# Designing a minibinder for a zebra mussel tyrosine phosphatase

The target is a protein-tyrosine-phosphatase from Dreissena polymorpha, the zebra mussel, and the sequence shown may cover just one domain. The site combines exposed loops with a helical surface where hydrophobic side chains lie beside acidic ones.

Target sequence: MYPRLCEGKIHELHMQTAGACNVSPINMHLTTSSSDDLQVLPTELLSHLYIGDERHSTNAVSLNRVGITAILSVSTSGADKQFPEFVYKWIPIHDNVSENISAWFQEALLFIDFIRENGGKTLVHCKAGVSRSATICIAYLMVYKSFSLDQAFDFVQSKRSIVAPNLSFMQQLSEFERLLLATNTRSSYMTSSPSMTPLLTCAKTSEVSGQQGTLGNCFVF

Starting binder, a helical protein of 66 residues: MLEEMARKFDEFAEGFREERREEGVSESELLELINKNDAFKALMKEMRKRVSIKELLDFARERILR

Co-folded model of the target and the binder:
Amino acid sequence: MYPRLCEGKIHELHMQTAGACNVSPINMHLTTSSSDDLQVLPTELLSHLYIGDERHSTNAVSLNRVGITAILSVSTSGADKQFPEFVYKWIPIHDNVSENISAWFQEALLFIDFIRENGGKTLVHCKAGVSRSATICIAYLMVYKSFSLDQAFDFVQSKRSIVAPNLSFMQQLSEFERLLLATNTRSSYMTSSPSMTPLLTCAKTSEVSGQQGTLGNCFVF
Amino acid sequence: MLEEMARKFDEFAEGFREERREEGVSESELLELINKNDAFKALMKEMRKRVSIKELLDFARERILR
Repeated sequence: MYPRLCEGKIHELHMQTAGACNVSPINMHLTTSSSDDLQVLPTELLSHLYIGDERHSTNAVSLNRVGITAILSVSTSGADKQFPEFVYKWIPIHDNVSENISAWFQEALLFIDFIRENGGKTLVHCKAGVSRSATICIAYLMVYKSFSLDQAFDFVQSKRSIVAPNLSFMQQLSEFERLLLATNTRSSYMTSSPSMTPLLTCAKTSEVSGQQGTLGNCFVF
Repeated sequence: MLEEMARKFDEFAEGFREERREEGVSESELLELINKNDAFKALMKEMRKRVSIKELLDFARERILR
């Protein structure tokens, strides 16, 4: 299969003139690859949930094209450049194994569901769209779709192949899965405005298990 | 295949622990070093194709705590 269905036809007619060029040789290579579309547009996970990198978060044209109305930034630099048409949430987390990202799950998931309930779409992003944003999206899918960790991870990775939360974030997701199963909070999330209230209750209940520091104490290393 | 991967993982983990043995390395610091190592990441990615995430995490934790 060719990189593009019609590359040969287009190449024969359109691109033989080297001097043409708002179409550079780099641009030609990119237009023969569907990965150009993935770089320009964030990745759709659900009709209301997108994942991407920092470049996606600053490209208001592309975001408006897919109908994004909110931006959840999981990064150290935040959303320094904010556009007035988007609702912003910032989670100040490094991509390293000492960070307690699970302590932010409640806030993040409530934000995404708030936007969904109001008919909006959320972009969840970090710098590279690989670890931090993926962790948040996986956690959301585990609650909203009742996915196991394996199901949520595989789902996100099938849409965005570079997804790879760091080892500590994966362990925090595994503990989150245990927490969700132990509290049966999955069924509570299936009711109207449900993902906010049960998650809040669940987080408070799990404080006992997190008294060694944080809820994300799946780092029993 | 998993046995070979486990051997490679142990070699990398022991190398990091040996290098840092005299200074005293917390589990968090060792995990950080492993997580930044491209060879470990590639190894974990290959193992994930064969095992669940829980099994992978249990394996990694067990080897780090050795």

At the outset, binder helix 2 lies against target Asn96, Val97, Asn166 and Leu167. Helices 3 and 4 cover target Leu149, Asp150, Phe153, Asp154, Met170 and Gln171. Every structure here is computed, and every binding outcome is inferred from those models rather than measured.

Each step applies script-chosen changes to the working design, the best so far, and is judged against it. Residues named with numbers up to 66 are the binder's, and higher numbers are the target's.

## Helix 2 and the target loops

Step 1 changes Leu31 to Tyr and Asn35 to Gly in helix 2. Both original residues touch target Val97, and Asn35 also meets Asn166 and hydrogen-bonds to the Leu167 backbone. With these changes, predicted binding holds steady, and the working design stays as it is. Gly35 makes no lasting contact and Glu32 loses its bond to the Val97 backbone, but Tyr31 and Phe40 gain contact with Leu167. The added packing may offset the lost hydrogen bonds.

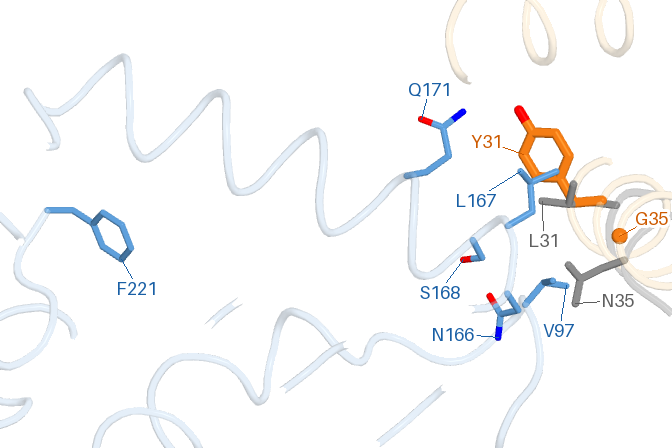
Leu31 to Tyr and Asn35 to Gly near target Val97, Asn166 and Leu167, with old side chains gray, new ones orange and target residues blue. Here and below, any dashes link polar atoms that lie close in one sampled model; a bond that most other predictions lack is treated as absent in the text.

Step 2 changes Leu31 to Met, Met44 to Tyr and Leu65 to Phe. Leu31 rests on Val97, Met44 in helix 3 grazes Leu167, and Leu65 in helix 4 has no regular target partner. The modelled interface after these changes is plausibly less stable, so they are dropped. The variant cannot be placed reliably on the target, leaving no contacts to explain the decline.

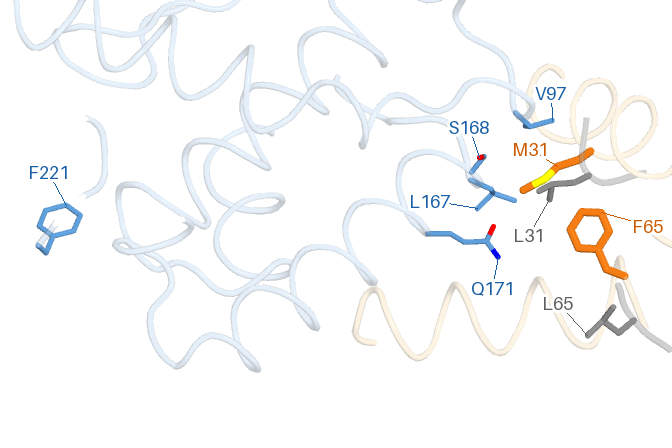
Leu31 to Met and Leu65 to Phe, with target Val97, Leu167 and Gln171.

Step 3 changes Ala6 to Lys, Asn35 to Asp and Met44 to Arg. Ala6 in helix 1 is off the interface, Asn35 bonds to the Leu167 backbone, and Met44 only brushes Leu167. If these changes were made, binding would be expected to improve, and all three are carried forward.

Asp35 keeps the hydrogen bond and now packs against Leu167, as do Arg44 and Phe40. Arg44 also bonds to the backbone of target Pro165, while Lys6 stays out of contact. Leu167 lies where a loop enters a helix, and exposed backbone amides at such places often suit a carboxylate. That may favor Asp35, though its share cannot be separated from the others.

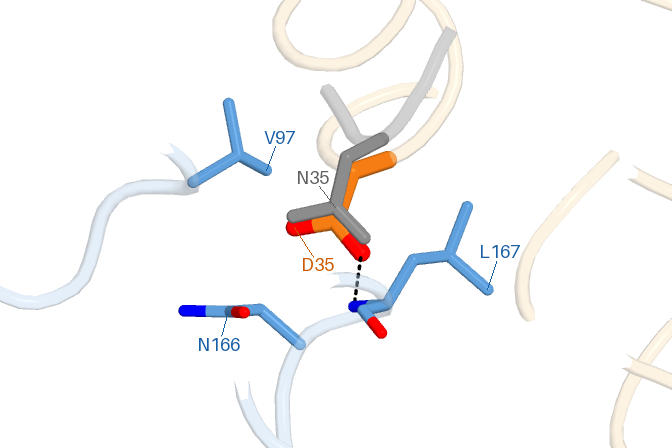
Asn35 to Asp beside target Val97, Asn166 and Leu167.

Step 4 changes Leu31 to Thr and Asp35 to His. Leu31 now only grazes Val97, while Asp35 touches Val97, Asn166 and Leu167 and holds the backbone bond. With this pair, predicted binding weakens, and neither change is kept. The binder shifts, bringing Leu65 onto Leu167, and Thr31 remains marginal. His35 retains the packing but loses the hydrogen bond and negative charge, which may contribute to the decline.

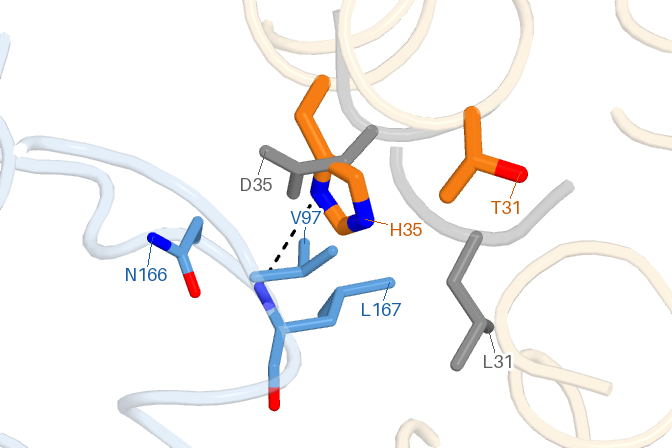
Asp35 to His and Leu31 to Thr, with target Val97, Asn166 and Leu167.

## The acidic pair, the hydrophobic patch and the Val97 loop

Step 5 changes Glu32 to Asp, Arg48 to Trp and Leu57 to Ile. Glu32 touches Asn96 and Val97 and bonds to the Val97 backbone. Arg48 in helix 3 forms salt bridges with Asp150 and Asp154 and leans on Phe153, while Leu57 in helix 4 meets Met170. The modelled interface afterward is plausibly far less stable, and the variant is discarded. No dependable bound arrangement emerges. Tryptophan cannot replace arginine's charge, and the shorter Asp32 may not reach the loop.

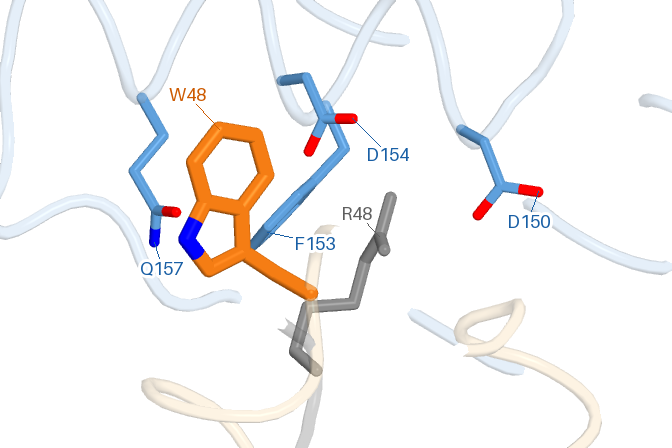
Arg48 to Trp, laid onto the earlier pose, with target Asp150, Phe153 and Asp154.

Step 6 changes Phe40 to Met and Arg48 to Gln in helix 3. Phe40 lies against Leu167, and Arg48 pairs with the two target aspartates. If these changes were made, binding would be expected to suffer badly, so they are not kept. The binder's placement is uncertain. Glutamine is polar but neutral, making lost salt bridges a likely cause, although removing the Phe40 ring could also matter.

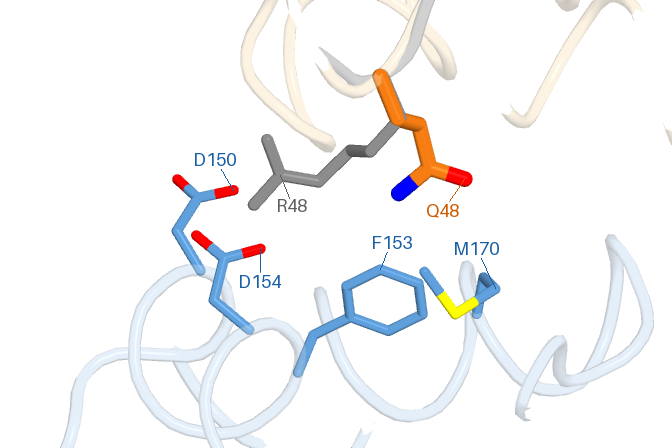
Arg48 to Gln, overlaid on the earlier pose, near target Asp150, Phe153 and Asp154.

Step 7 changes Glu32 to Tyr and Arg48 to Asn, replacing the partners of the Val97 backbone and the acidic pair. With these changes, predicted binding weakens sharply, and the working design stands. The model offers no trustworthy contacts. Asparagine is short and uncharged, which again suggests that the aspartates need a positive partner, but Tyr32 may share the blame.

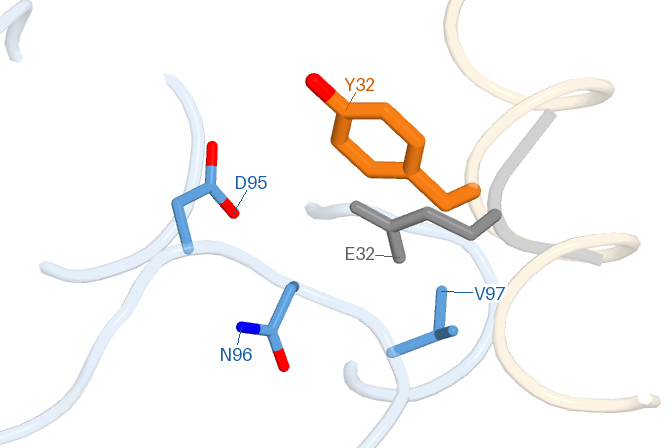
Glu32 to Tyr beside target Asp95, Asn96 and Val97.

Step 8 changes Glu32 to His, Asp35 to Ser and Ile53 to Leu. The two acids bond to the backbones of Val97 and Leu167, respectively. Ile53 in helix 4 nestles among Leu149, Asp150, Phe153 and Met170, and its own backbone bonds to Asp150. The computed interface after these changes is plausibly much less stable, and they are dropped. No reliable pose is found, perhaps because three attachment points are disturbed together.

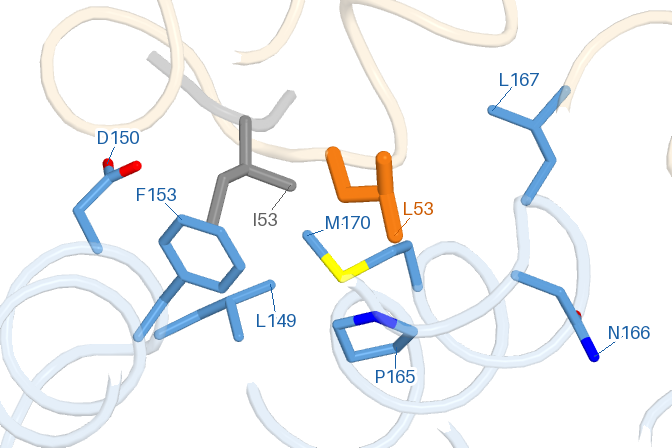
Ile53 to Leu, laid onto the earlier pose, among target Leu149, Asp150, Phe153 and Met170.

Step 9 changes Glu32 to Tyr, Phe40 to Val and Ser52 to His. Glu32 holds the Val97 loop, Phe40 meets Leu167, and Ser52, in the loop before helix 4, brushes Asp150. If these changes were made, the model suggests binding would be severely compromised, so none is retained. The bound position is unresolved. Arg48 is intact here, which raises suspicion of Tyr32 without isolating it.

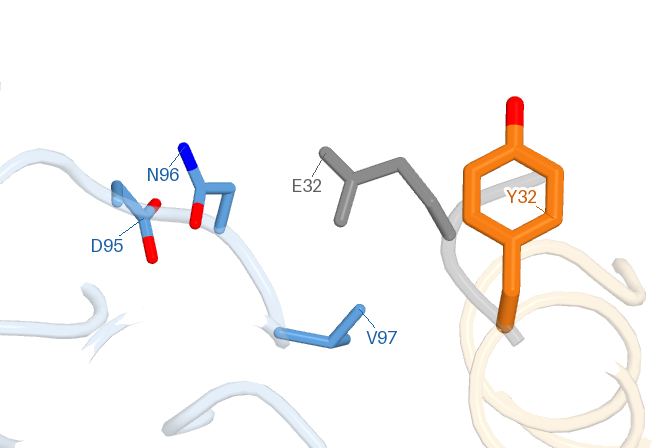
Glu32 to Tyr, with target Asp95, Asn96 and Val97.

## The periphery and the central contacts

Step 10 changes Glu23 to Lys in helix 1 and Val25 to Leu in the following loop. Neither original residue has a lasting target contact. With this pair, predicted binding improves, and the variant becomes the working design. Both positions remain off the interface, but the binder shifts: Ile34 takes over from Phe40 against Leu167, and Arg44 loses its Pro165 bond. These contacts do not clearly explain the gain, which may be indirect.

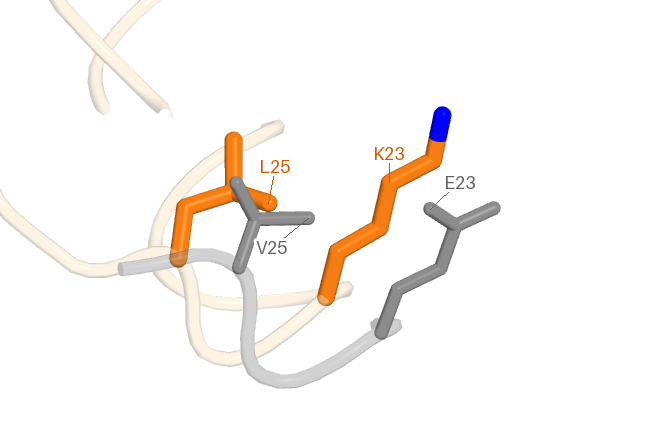
Glu23 to Lys and Val25 to Leu, with no target residue close enough to draw.

Step 11 changes Asp38 to Glu in helix 3, and Phe59 to Met and Arg63 to Lys in helix 4. None of the old residues consistently touches the target. The modelled interface afterward is plausibly less stable, and the changes are set aside. The new side chains also stay clear, yet Glu32 loses its packing on Val97 and Arg44 leaves Leu167, while Leu31 reaches it. Altered packing within the binder may be responsible.

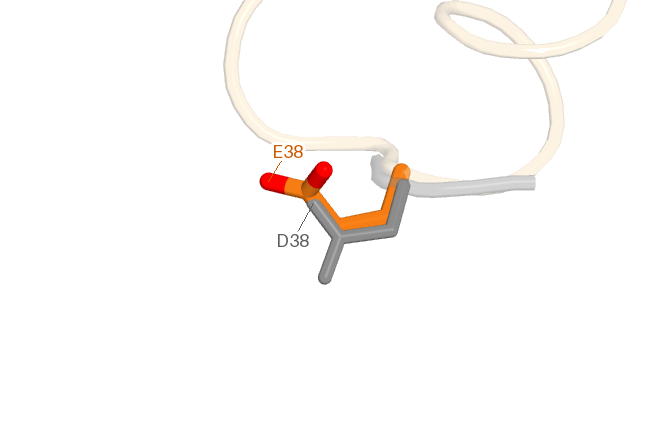
Asp38 to Glu, with no target residue near enough to show.

Step 12 changes Asp35 to His and Ile53 to Val. Asp35 touches Asn166 and bonds to the Leu167 backbone, while Ile53 occupies the patch around Phe153. If both changes were made, binding would be expected to fall steeply, so the working design is unchanged. The variant has no convincing placement. His35 may again lose the hydrogen bond, and valine, a carbon smaller than isoleucine, may underfill the patch.

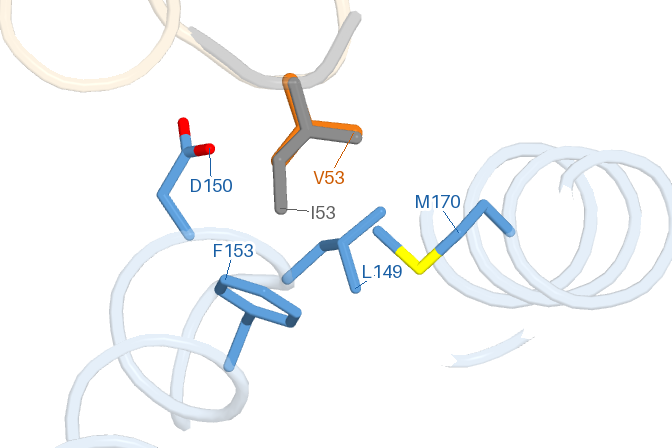
Ile53 to Val, overlaid on the earlier pose, with target Leu149, Asp150, Phe153 and Met170.

## The surface around target Leu167

Step 13 changes Glu19 to Ile in helix 1, Ser28 to Asp in helix 2 and Ala60 to Ile in helix 4. Ser28 skims target Val97 and Ser98, and the other two make no lasting contact. With these changes, predicted binding improves greatly, and all three enter the working design.

Ile60 now reaches Leu167, and Leu31 settles against Leu167 and Ser168. Ile19 stays off the interface, and Asp28 remains peripheral. Fuller burial of the hydrophobic Leu167 between helices 2 and 4 is a plausible reason, although Ile60 is never tested alone.

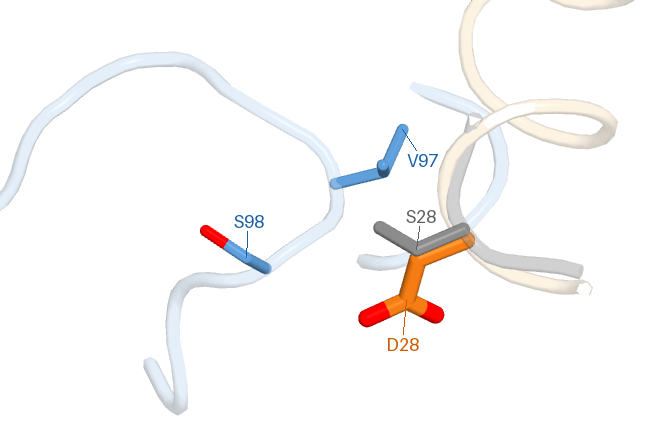
Ser28 to Asp near target Val97 and Ser98.

Step 14 changes Leu31 to His and Leu65 to Tyr. Leu31 sits against Val97, Leu167 and Ser168, while Leu65 grazes Gln171. The computed interface after this pair is plausibly far less stable, and both are dropped. His31 still touches Val97 and Leu167 and adds a hydrogen bond to Gln171, and Tyr65 brushes Leu167. However, Glu32 loses its bond and packing with Val97, and Arg44 leaves Leu167. The new polar contact apparently cannot repay those losses.

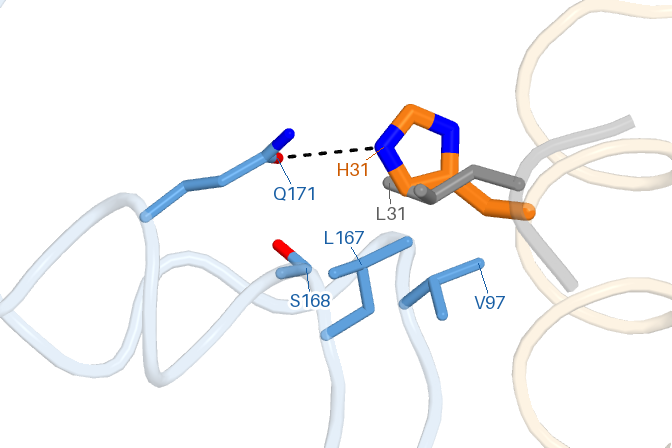
Leu31 to His among target Val97, Leu167, Ser168 and Gln171.

Step 15 changes Asp35 to Tyr, Arg48 to His and Ser52 to Glu. Asp35 bonds to the Leu167 backbone, Arg48 bridges Asp150 and Asp154, and Ser52 lightly touches Asp150. If these changes were made, binding would be expected to weaken greatly, so they are not adopted. Tyr35 bonds to the Ala164 backbone instead, and Leu31 leaves Ser168. His48 hydrogen-bonds to Asp154 but forms no salt bridge, and Glu52 puts a negative charge beside Asp150. Trading attraction for repulsion probably outweighs the packing gained at Asn96 and Val97.

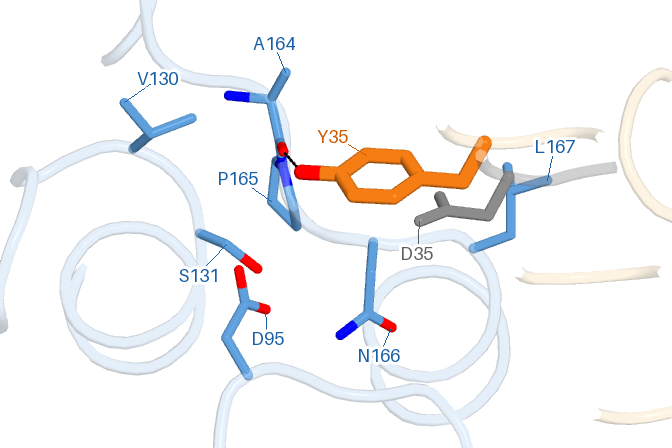
Asp35 to Tyr beside target Ala164, Pro165, Asn166 and Leu167.

Step 16 changes Ile34 to Phe, Asp35 to Glu and Ile53 to Phe. Ile34 and Asp35 both engage Leu167, and Ile53 fills the hydrophobic patch. With these changes, predicted binding weakens sharply, and they are discarded. Glu35 preserves the aspartate's contacts, but Phe34 hardly reaches Leu167, Phe53 stops packing against Asp150, and Leu31 leaves Ser168. The bulkier side chains may spoil the fit, despite new contacts that include a salt bridge from binder Lys54 to target Glu177.

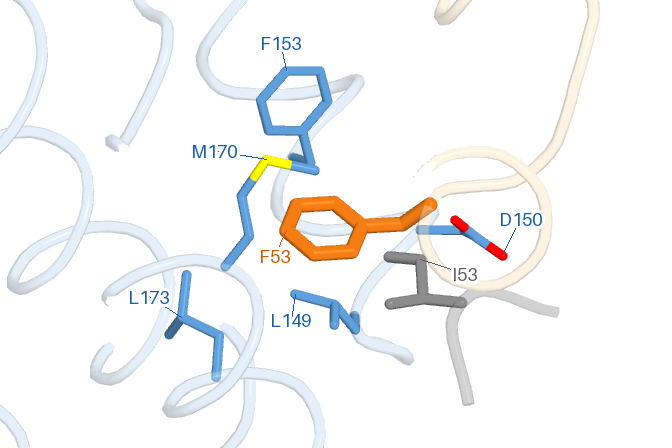
Ile53 to Phe among target Leu149, Asp150, Phe153 and Met170.

## The whole interface

The best design comes from step 13 and is predicted to bind far better than the start, with a confidently modelled interface. It carries Ala6 to Lys, Glu19 to Ile, Glu23 to Lys, Val25 to Leu, Ser28 to Asp, Asn35 to Asp, Met44 to Arg and Ala60 to Ile.

Final sequence: MLEEMKRKFDEFAEGFREIRREKGLSEDELLELIDKNDAFKALRKEMRKRVSIKELLDFIRERILR

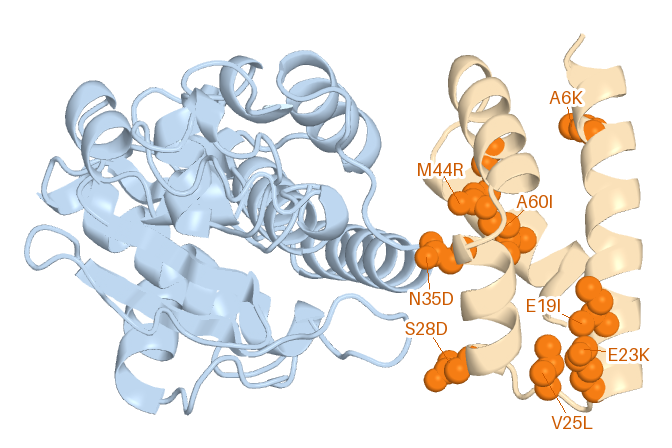
The final complex, with the target pale blue, the binder pale orange and side chains that differ from the start as orange spheres.

Because every step combines changes, preferences at single positions are inferences. The predictions favor surrounding target Leu167 with aliphatic side chains at Leu31, Ile34 and Ile60, supported by Arg44. They also favor Ile53 against Leu149, Phe153 and Met170, with Leu57 alongside. Among polar contacts, they favor acidic Glu32 and Asp35 bonding to the Val97 and Leu167 backbones, and a long, positive Arg48 spanning Asp150 and Asp154.

Every variant that replaces Glu32, Arg48 or Ile53 fares far worse in prediction, even when the replacement is similar. The predictions therefore favor keeping those three, while avoiding aromatic side chains at positions 34 and 35, threonine or histidine at 31, and a negative charge beside target Asp150.